# Shaping a minibinder against an allene oxide cyclase barrel-like protein

The target is an allene oxide cyclase barrel-like domain-containing protein from an Acidimicrobiia bacterium. Its site is a surface of strands and adjoining loops, rich in phenylalanines and glutamates, which a 76-residue minibinder meets with its second and third helices.

Target sequence: MKVARSLSVICLAAAASIAGGTRVAGGPPQTSTETTRGLEETFVEVVPTCDNSGEPVTITTVSNVVEHITLFDDGREHSTFSQTGRFVAMSMDDPPAQVARGRFTLRGGFNANGNTVNGTFTFSVRGRTADGERISFHATEHFNVRPDGTVNEVFRCHD

Starting binder: MRIVLEPDEENFREALEEVRRRDDDRTALLLLILLFHLVSVPGRFFGRPSARFIIRSLERRLGDDFEYRPGDRFRR

Here is the predicted structure of the unmutated complex.
Amino acid sequence: MKVARSLSVICLAAAASIAGGTRVAGGPPQTSTETTRGLEETFVEVVPTCDNSGEPVTITTVSNVVEHITLFDDGREHSTFSQTGRFVAMSMDDPPAQVARGRFTLRGGFNANGNTVNGTFTFSVRGRTADGERISFHATEHFNVRPDGTVNEVFRCHD
Amino acid sequence: MRIVLEPDEENFREALEEVRRRDDDRTALLLLILLFHLVSVPGRFFGRPSARFIIRSLERRLGDDFEYRPGDRFRR
């Protein structure tokens, strides 16, 4: 009789309701925090601007990442993260030349509820080009992946 | 069967079809669709470093059946 039902889970529910409706609760969700310090990444991309103009460059970042993950017994997930670091952008010439450098913050998360995935990412960049021009960029993206696989996205940007 | 994912459009489509055919983890399917979207939109963000968090979720869900192999860079 100790079926976890009481914990109710709702428990949860102690004051509740229909006694004949005793429930067996699943185990508690699994939560974890993951931290990575000094994460180095290299990839090809355009330095962010709101008009998405510019040439691809090789970007190298060094950052710290914190991720909080909650996994439920039924496969649902809630995950959030924060990543803050520095970047250097090198032209793809031979030899490469530095074309920009700065700092960035990426924050966001997603919720997978079994039928959809919903996420929000906020991305901020501050820095300078090799010519001394200031880089200031802030964007928010919202993603919704529907049960049929359609991806809906809302994008807002300031630079 | 293992699903080895590389940042290549044909490979992504094959992976999506395999996960869809298995029909045993709907969230993994939706996360793969999102991942493909994130890595397929050029010039938006730093190669979509946010995609790593989606890959980590896929690794947790699919375990030994899944491997993501990043290329040297995204296609332009």

Nothing here has been made or tested: structures and binding effects alike are computed. Each mutant is compared with the parent, the best design so far. Mutations are always in the binder, and the partners they contact belong to the target.

## The third helix and the residues leading to it

What is your call on phenylalanine 45 to asparagine with arginine 60 to leucine: keep, cut or indifferent? Cut; predicted binding worsens. Phe45 lies against the target's Phe123, Phe137 and Phe155, whereas asparagine moves to Glu45 and Asn52. Leu60 cannot preserve the salt bridge to Glu77. Either loss could be responsible.

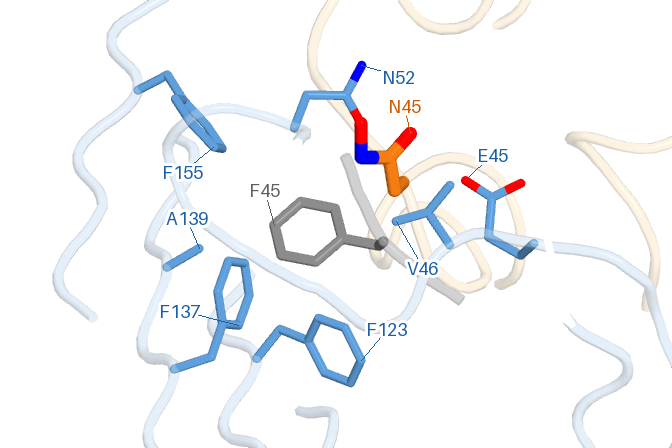
Phenylalanine 45 to asparagine near target Phe123, Phe137 and Asn52, with the old side chain gray, the new orange and target residues blue. These views use one predicted model apiece and draw its polar contacts as dashes; the text follows the consensus of the predictions, so the two can differ.

Does threonine 27 to tyrosine with glycine 43 to glutamine weaken or strengthen binding? It strengthens predicted binding, and this mutant becomes the parent. Thr27, in the second helix, only grazes the target. Tyrosine rests against Gly75, Arg76, Ala112, Asn113 and Asn115 and hydrogen-bonds to the backbone of Gly114 and Asn115. In the binder's loop, Gln43 trades a backbone hydrogen bond to Glu45 for contact with Asn52.

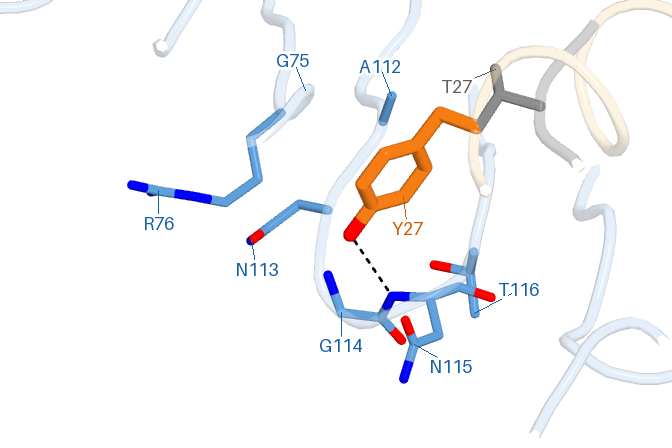
Threonine 27 to tyrosine beside target Gly75, Arg76 and Ala112 through Thr116.

Does leucine 16 to glutamate with arginine 44 to lysine outperform the parent? No, they are predicted to bind alike. Position 16, in the first helix, has no lasting target contact either way. Lys44 still touches Phe155 but drops arginine's salt bridges to Glu141 and Glu153, so those appear dispensable.

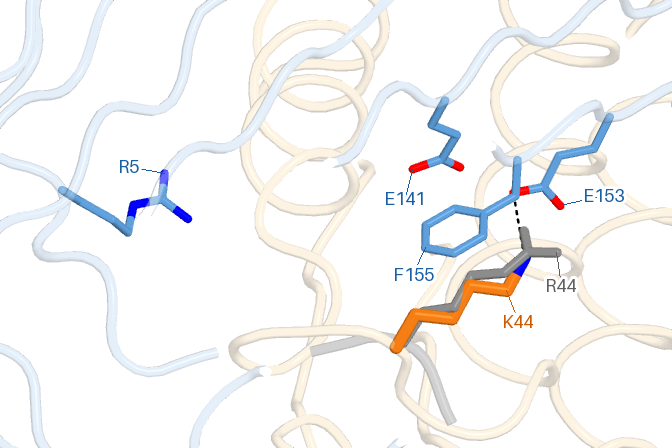
Arginine 44 to lysine near target Glu141, Glu153 and Phe155.

After leucine 31 to alanine and arginine 52 to phenylalanine, does the binder hold on more or less avidly? Far less avidly, the prediction suggests. Leu31 covers the target's Phe110 and Val117, while alanine scarcely reaches Val117. Phe52 finds no steady partner, forfeiting arginine's salt bridge to Glu41 and hydrogen bond to Gln83.

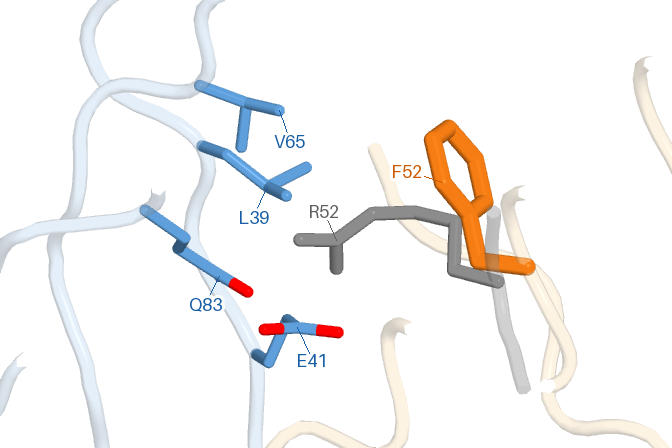
Arginine 52 to phenylalanine near target Glu41 and Gln83.

## Around the target's Gly75 and Glu67

Would you say arginine 61 to glutamate with arginine 73 to methionine favors or disfavors binding? It strongly disfavors predicted binding. Arg61 pairs with the target's Glu77 and hydrogen-bonds to the Gly75 backbone. Glutamate does neither and may be repelled by Glu77. Position 73 has little target contact to lose, making the charge reversal the likelier cause.

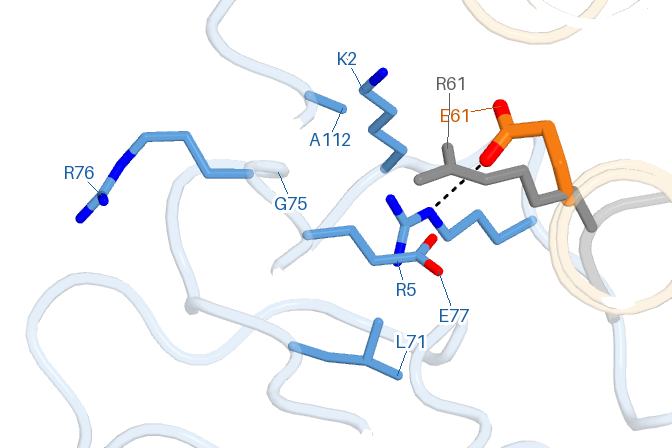
Arginine 61 to glutamate near target Gly75 and Glu77.

Does tyrosine 27 to threonine with phenylalanine 46 to asparagine bind more tightly than the parent? No; predicted binding is weaker. Thr27 retains only Ala112 and the Gly114 hydrogen bond. Asn46 leaves the target's Phe123, Ala139, Glu141 and Phe155 for Glu45. Both positions give up broad aromatic contact.

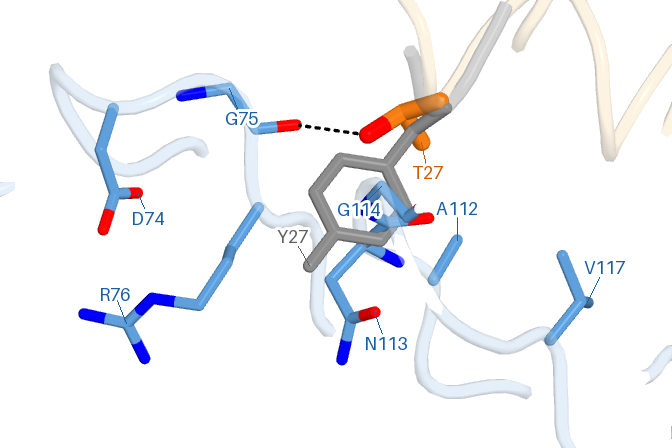
Tyrosine 27 to threonine near target Ala112, Asn113 and Gly114.

Keep, cut or indifferent: phenylalanine 53 to tyrosine with arginine 61 to glutamine? Indifferent; predicted binding is flat, and the parent stays. Tyr53 remains on the target's Val65, Glu67 and Phe81 and adds a hydrogen bond to Gln83. Gln61 loses the Glu77 salt bridge but keeps the Gly75 bond. A neutral donor seems acceptable there, unless tyrosine masks a cost.

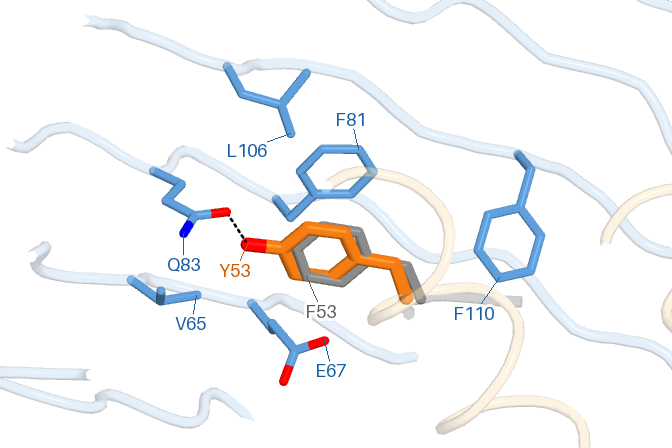
Phenylalanine 53 to tyrosine among target Val65, Glu67, Phe81 and Gln83.

Is binding weakened or strengthened by proline 49 to glutamine with arginine 56 to tyrosine? Strengthened, by prediction, and both mutations pass into the new parent. Pro49 only brushes the target's Leu106, whereas glutamine reaches Phe123 and hydrogen-bonds to Gln83. Removing proline may also steady the helix. Tyr56 leans on Glu67, giving up salt bridges to it and Glu34. The binder shifts, and neither mutation can claim the gain alone.

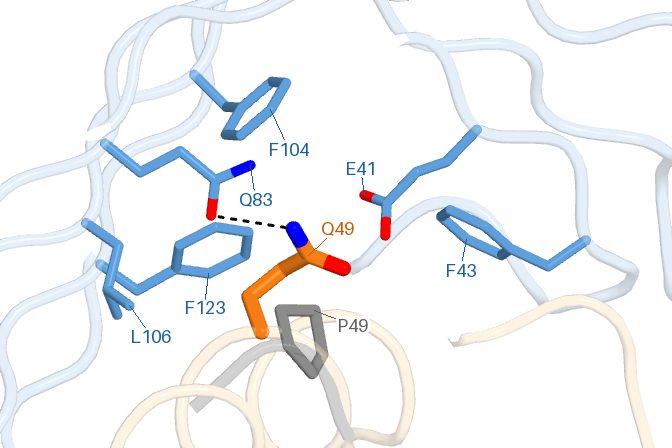
Proline 49 to glutamine near target Gln83, Leu106 and Phe123.

## Val117 and the aromatic strands

Can tyrosine 27 to threonine with leucine 30 to asparagine outperform this parent? No, it underperforms in predicted binding. Of tyrosine's contacts, Thr27 keeps just the hydrogen bond to the target's Gly114. Leu30 spans Thr116, Val117 and Val145, but asparagine touches only Val145, so the second helix covers less of the target.

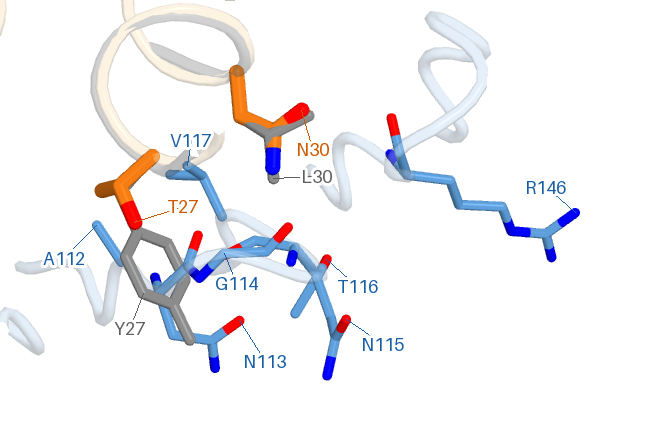
Tyrosine 27 to threonine and leucine 30 to asparagine beside target Ala112 through Val117.

With leucine 30 to asparagine and phenylalanine 46 to tyrosine, is binding more or less avid? Apparently neither; predicted binding looks unchanged. Asn30 now hydrogen-bonds to the target's backbone at Asn115 and Val145, plausibly compensating for the lost leucine. Tyr46 stays on Leu106, Phe121, Phe123 and Phe155 and hydrogen-bonds to Glu141. This points to losing Tyr27 as the previous mutant's main problem.

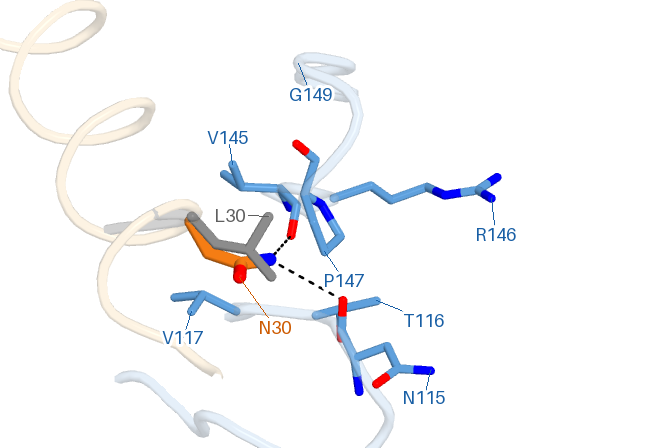
Leucine 30 to asparagine near target Asn115, Val117, Val145 and Pro147.

Does arginine 48 to tryptophan with phenylalanine 53 to threonine favor or disfavor binding? It disfavors predicted binding. Arg48 lies on the target's Phe43 and pairs with Glu45; tryptophan loses both and only skims Glu41. The smaller Thr53 keeps Phe81 and picks up Phe110 but releases Val65, Glu67 and Leu106.

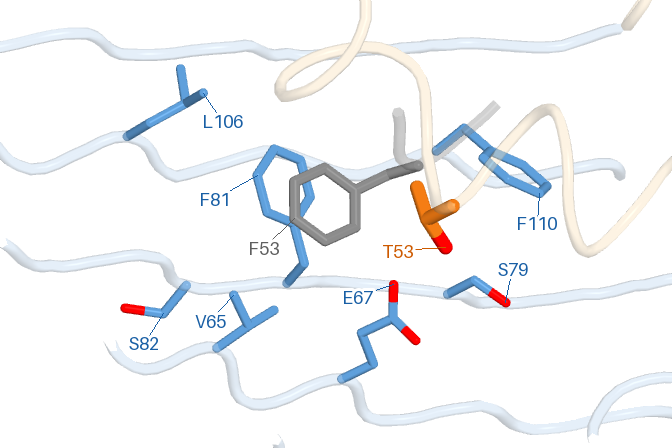
Phenylalanine 53 to threonine near target Val65, Phe81, Leu106 and Phe110.

Is leucine 30 to methionine with phenylalanine 45 to histidine a tighter binder than the parent? No; it is predicted to be weaker. Met30 keeps leucine's partners and adds the target's Asn115, Arg146 and Pro147. His45, however, abandons Phe43, Pro48, Ile59, Phe104 and Phe123 to hydrogen-bond with Asn52. Asparagine strayed similarly, suggesting that this hydrophobic cluster needs a nonpolar partner.

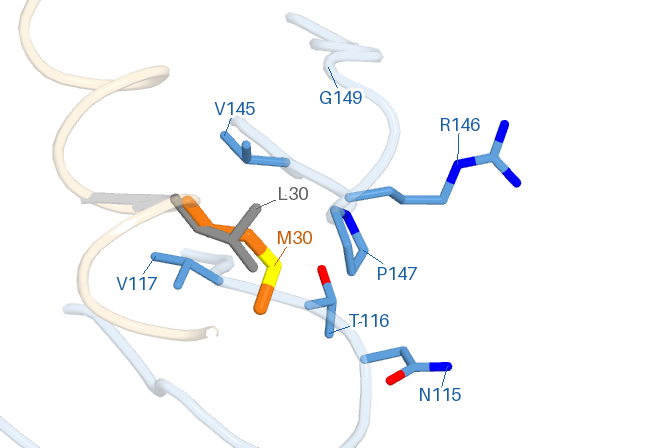
Leucine 30 to methionine near target Asn115, Val117, Val145 and Pro147.

## Loops and strands across the site

Would you keep, cut or shrug at histidine 37 to phenylalanine with glutamine 43 to glycine? Cut; predicted binding worsens. Phe37 still touches the target's Val151 and Glu153 but cannot replace histidine's hydrogen bond to Glu141. Glycine surrenders Gln43's contacts with Phe137 and Phe155 and its hydrogen bond to the Cys50 backbone.

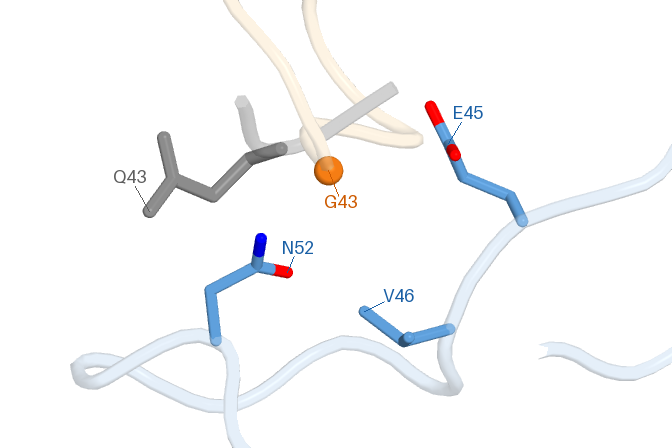
Glutamine 43 to glycine near target Glu45, Val46 and Asn52, with the old binder laid onto the new pose.

Do tyrosine 27 to alanine and serine 50 to alanine weaken or strengthen binding? They greatly weaken predicted binding. Ala50 touches the target's Phe121 just as serine does, but Ala27 has no lasting contact. The binder shifts, and its Leu30 slips off Thr116 and Val117. Tyrosine probably anchors this end of the helix.

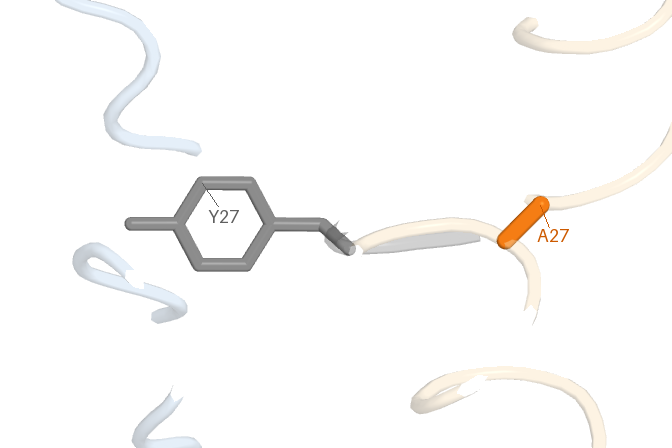
Tyrosine 27 to alanine, with the old binder laid onto the new pose and no target residue close enough to draw.

Does leucine 31 to histidine with arginine 52 to glutamine outperform the parent? No, predicted binding falls far short. His31 still meets the target's Phe110 and Val117, though a polar ring may suit them poorly. Gln52 loses both Glu41 and Gln83. Because positions 31 and 52 again change together, their shares remain unknown.

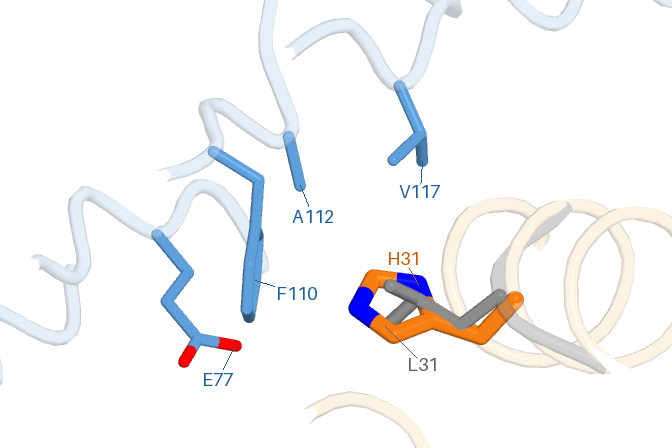
Leucine 31 to histidine near target Phe110 and Val117.

After phenylalanine 53 to threonine and tyrosine 56 to glutamine, is binding more or less avid? Neither, it seems; the prediction holds steady. Thr53 again settles on the target's Phe81 and Phe110, while Gln56 hydrogen-bonds to Glu67 where tyrosine leaned on it. Neither ring looks essential, which casts suspicion on Trp48 in the earlier Thr53 mutant.

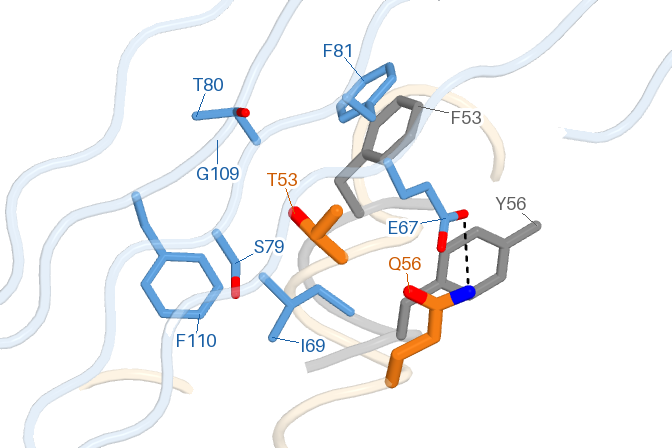
Phenylalanine 53 to threonine and tyrosine 56 to glutamine near target Glu67, Phe81 and Phe110.

Is binding favored or disfavored by glutamine 43 to valine with glutamine 49 to arginine? Strongly disfavored, in the prediction. Val43 keeps the target's Phe137 and Phe155 but cannot hydrogen-bond to Cys50. Arg49 exchanges Gln83 and Phe123 for Phe43 and a salt bridge to Glu41. The binder shifts and Tyr27 loses its backbone hydrogen bonds, so the damage may extend beyond the mutated positions.

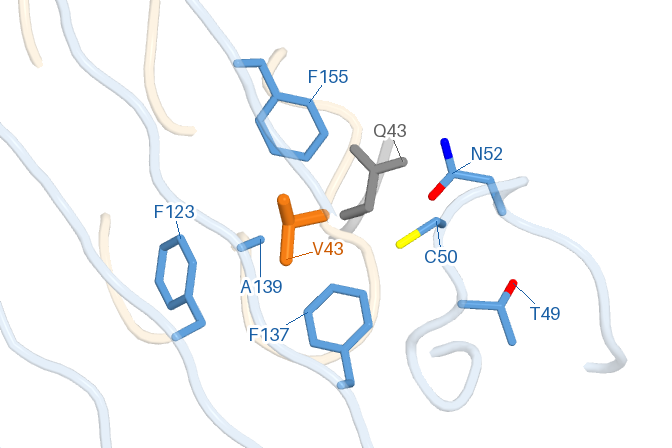
Glutamine 43 to valine near target Cys50, Phe137 and Phe155.

## What this target wants

The best design carries threonine 27 to tyrosine, glycine 43 to glutamine, proline 49 to glutamine and arginine 56 to tyrosine. It is predicted to bind far better than the start, with a confidently modelled interface.

Final binder: MRIVLEPDEENFREALEEVRRRDDDRYALLLLILLFHLVSVPQRFFGRQSARFIIYSLERRLGDDFEYRPGDRFRR

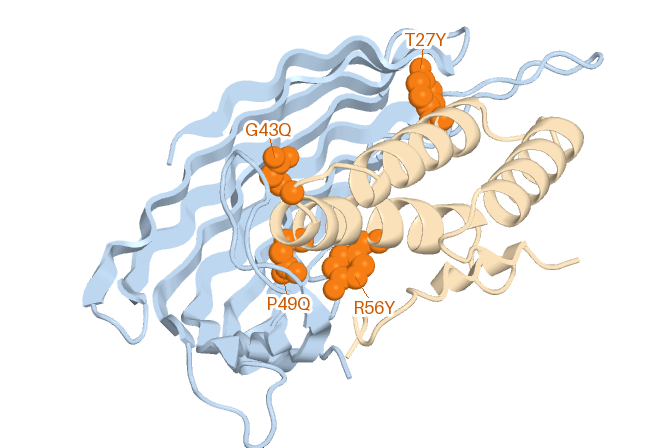
The final complex, with the target pale blue, the binder pale orange and the side chains that differ from the start as orange spheres.

Every mutant changes two positions, so single-residue lessons are inferences. The predictions favor binder Tyr27 against the target's loop around Gly114, nonpolar Leu31 on Phe110 and Val117, and aromatic rings at binder positions 45 and 46 among the target's phenylalanines. They also favor well-placed polar partners: binder Gln43 for the Cys50 backbone, Gln49 for Gln83, Arg52 for Glu41, Arg48 for Glu45, and arginine or glutamine at 61 for Gly75.

Binder positions 30, 44, 53 and 56 allow some latitude. The predictions argue against shrinking Tyr27, putting polar residues in place of Phe45 or a small one in place of Phe46, replacing Leu31 and Arg52 together, and setting a negative charge beside the target's Glu77.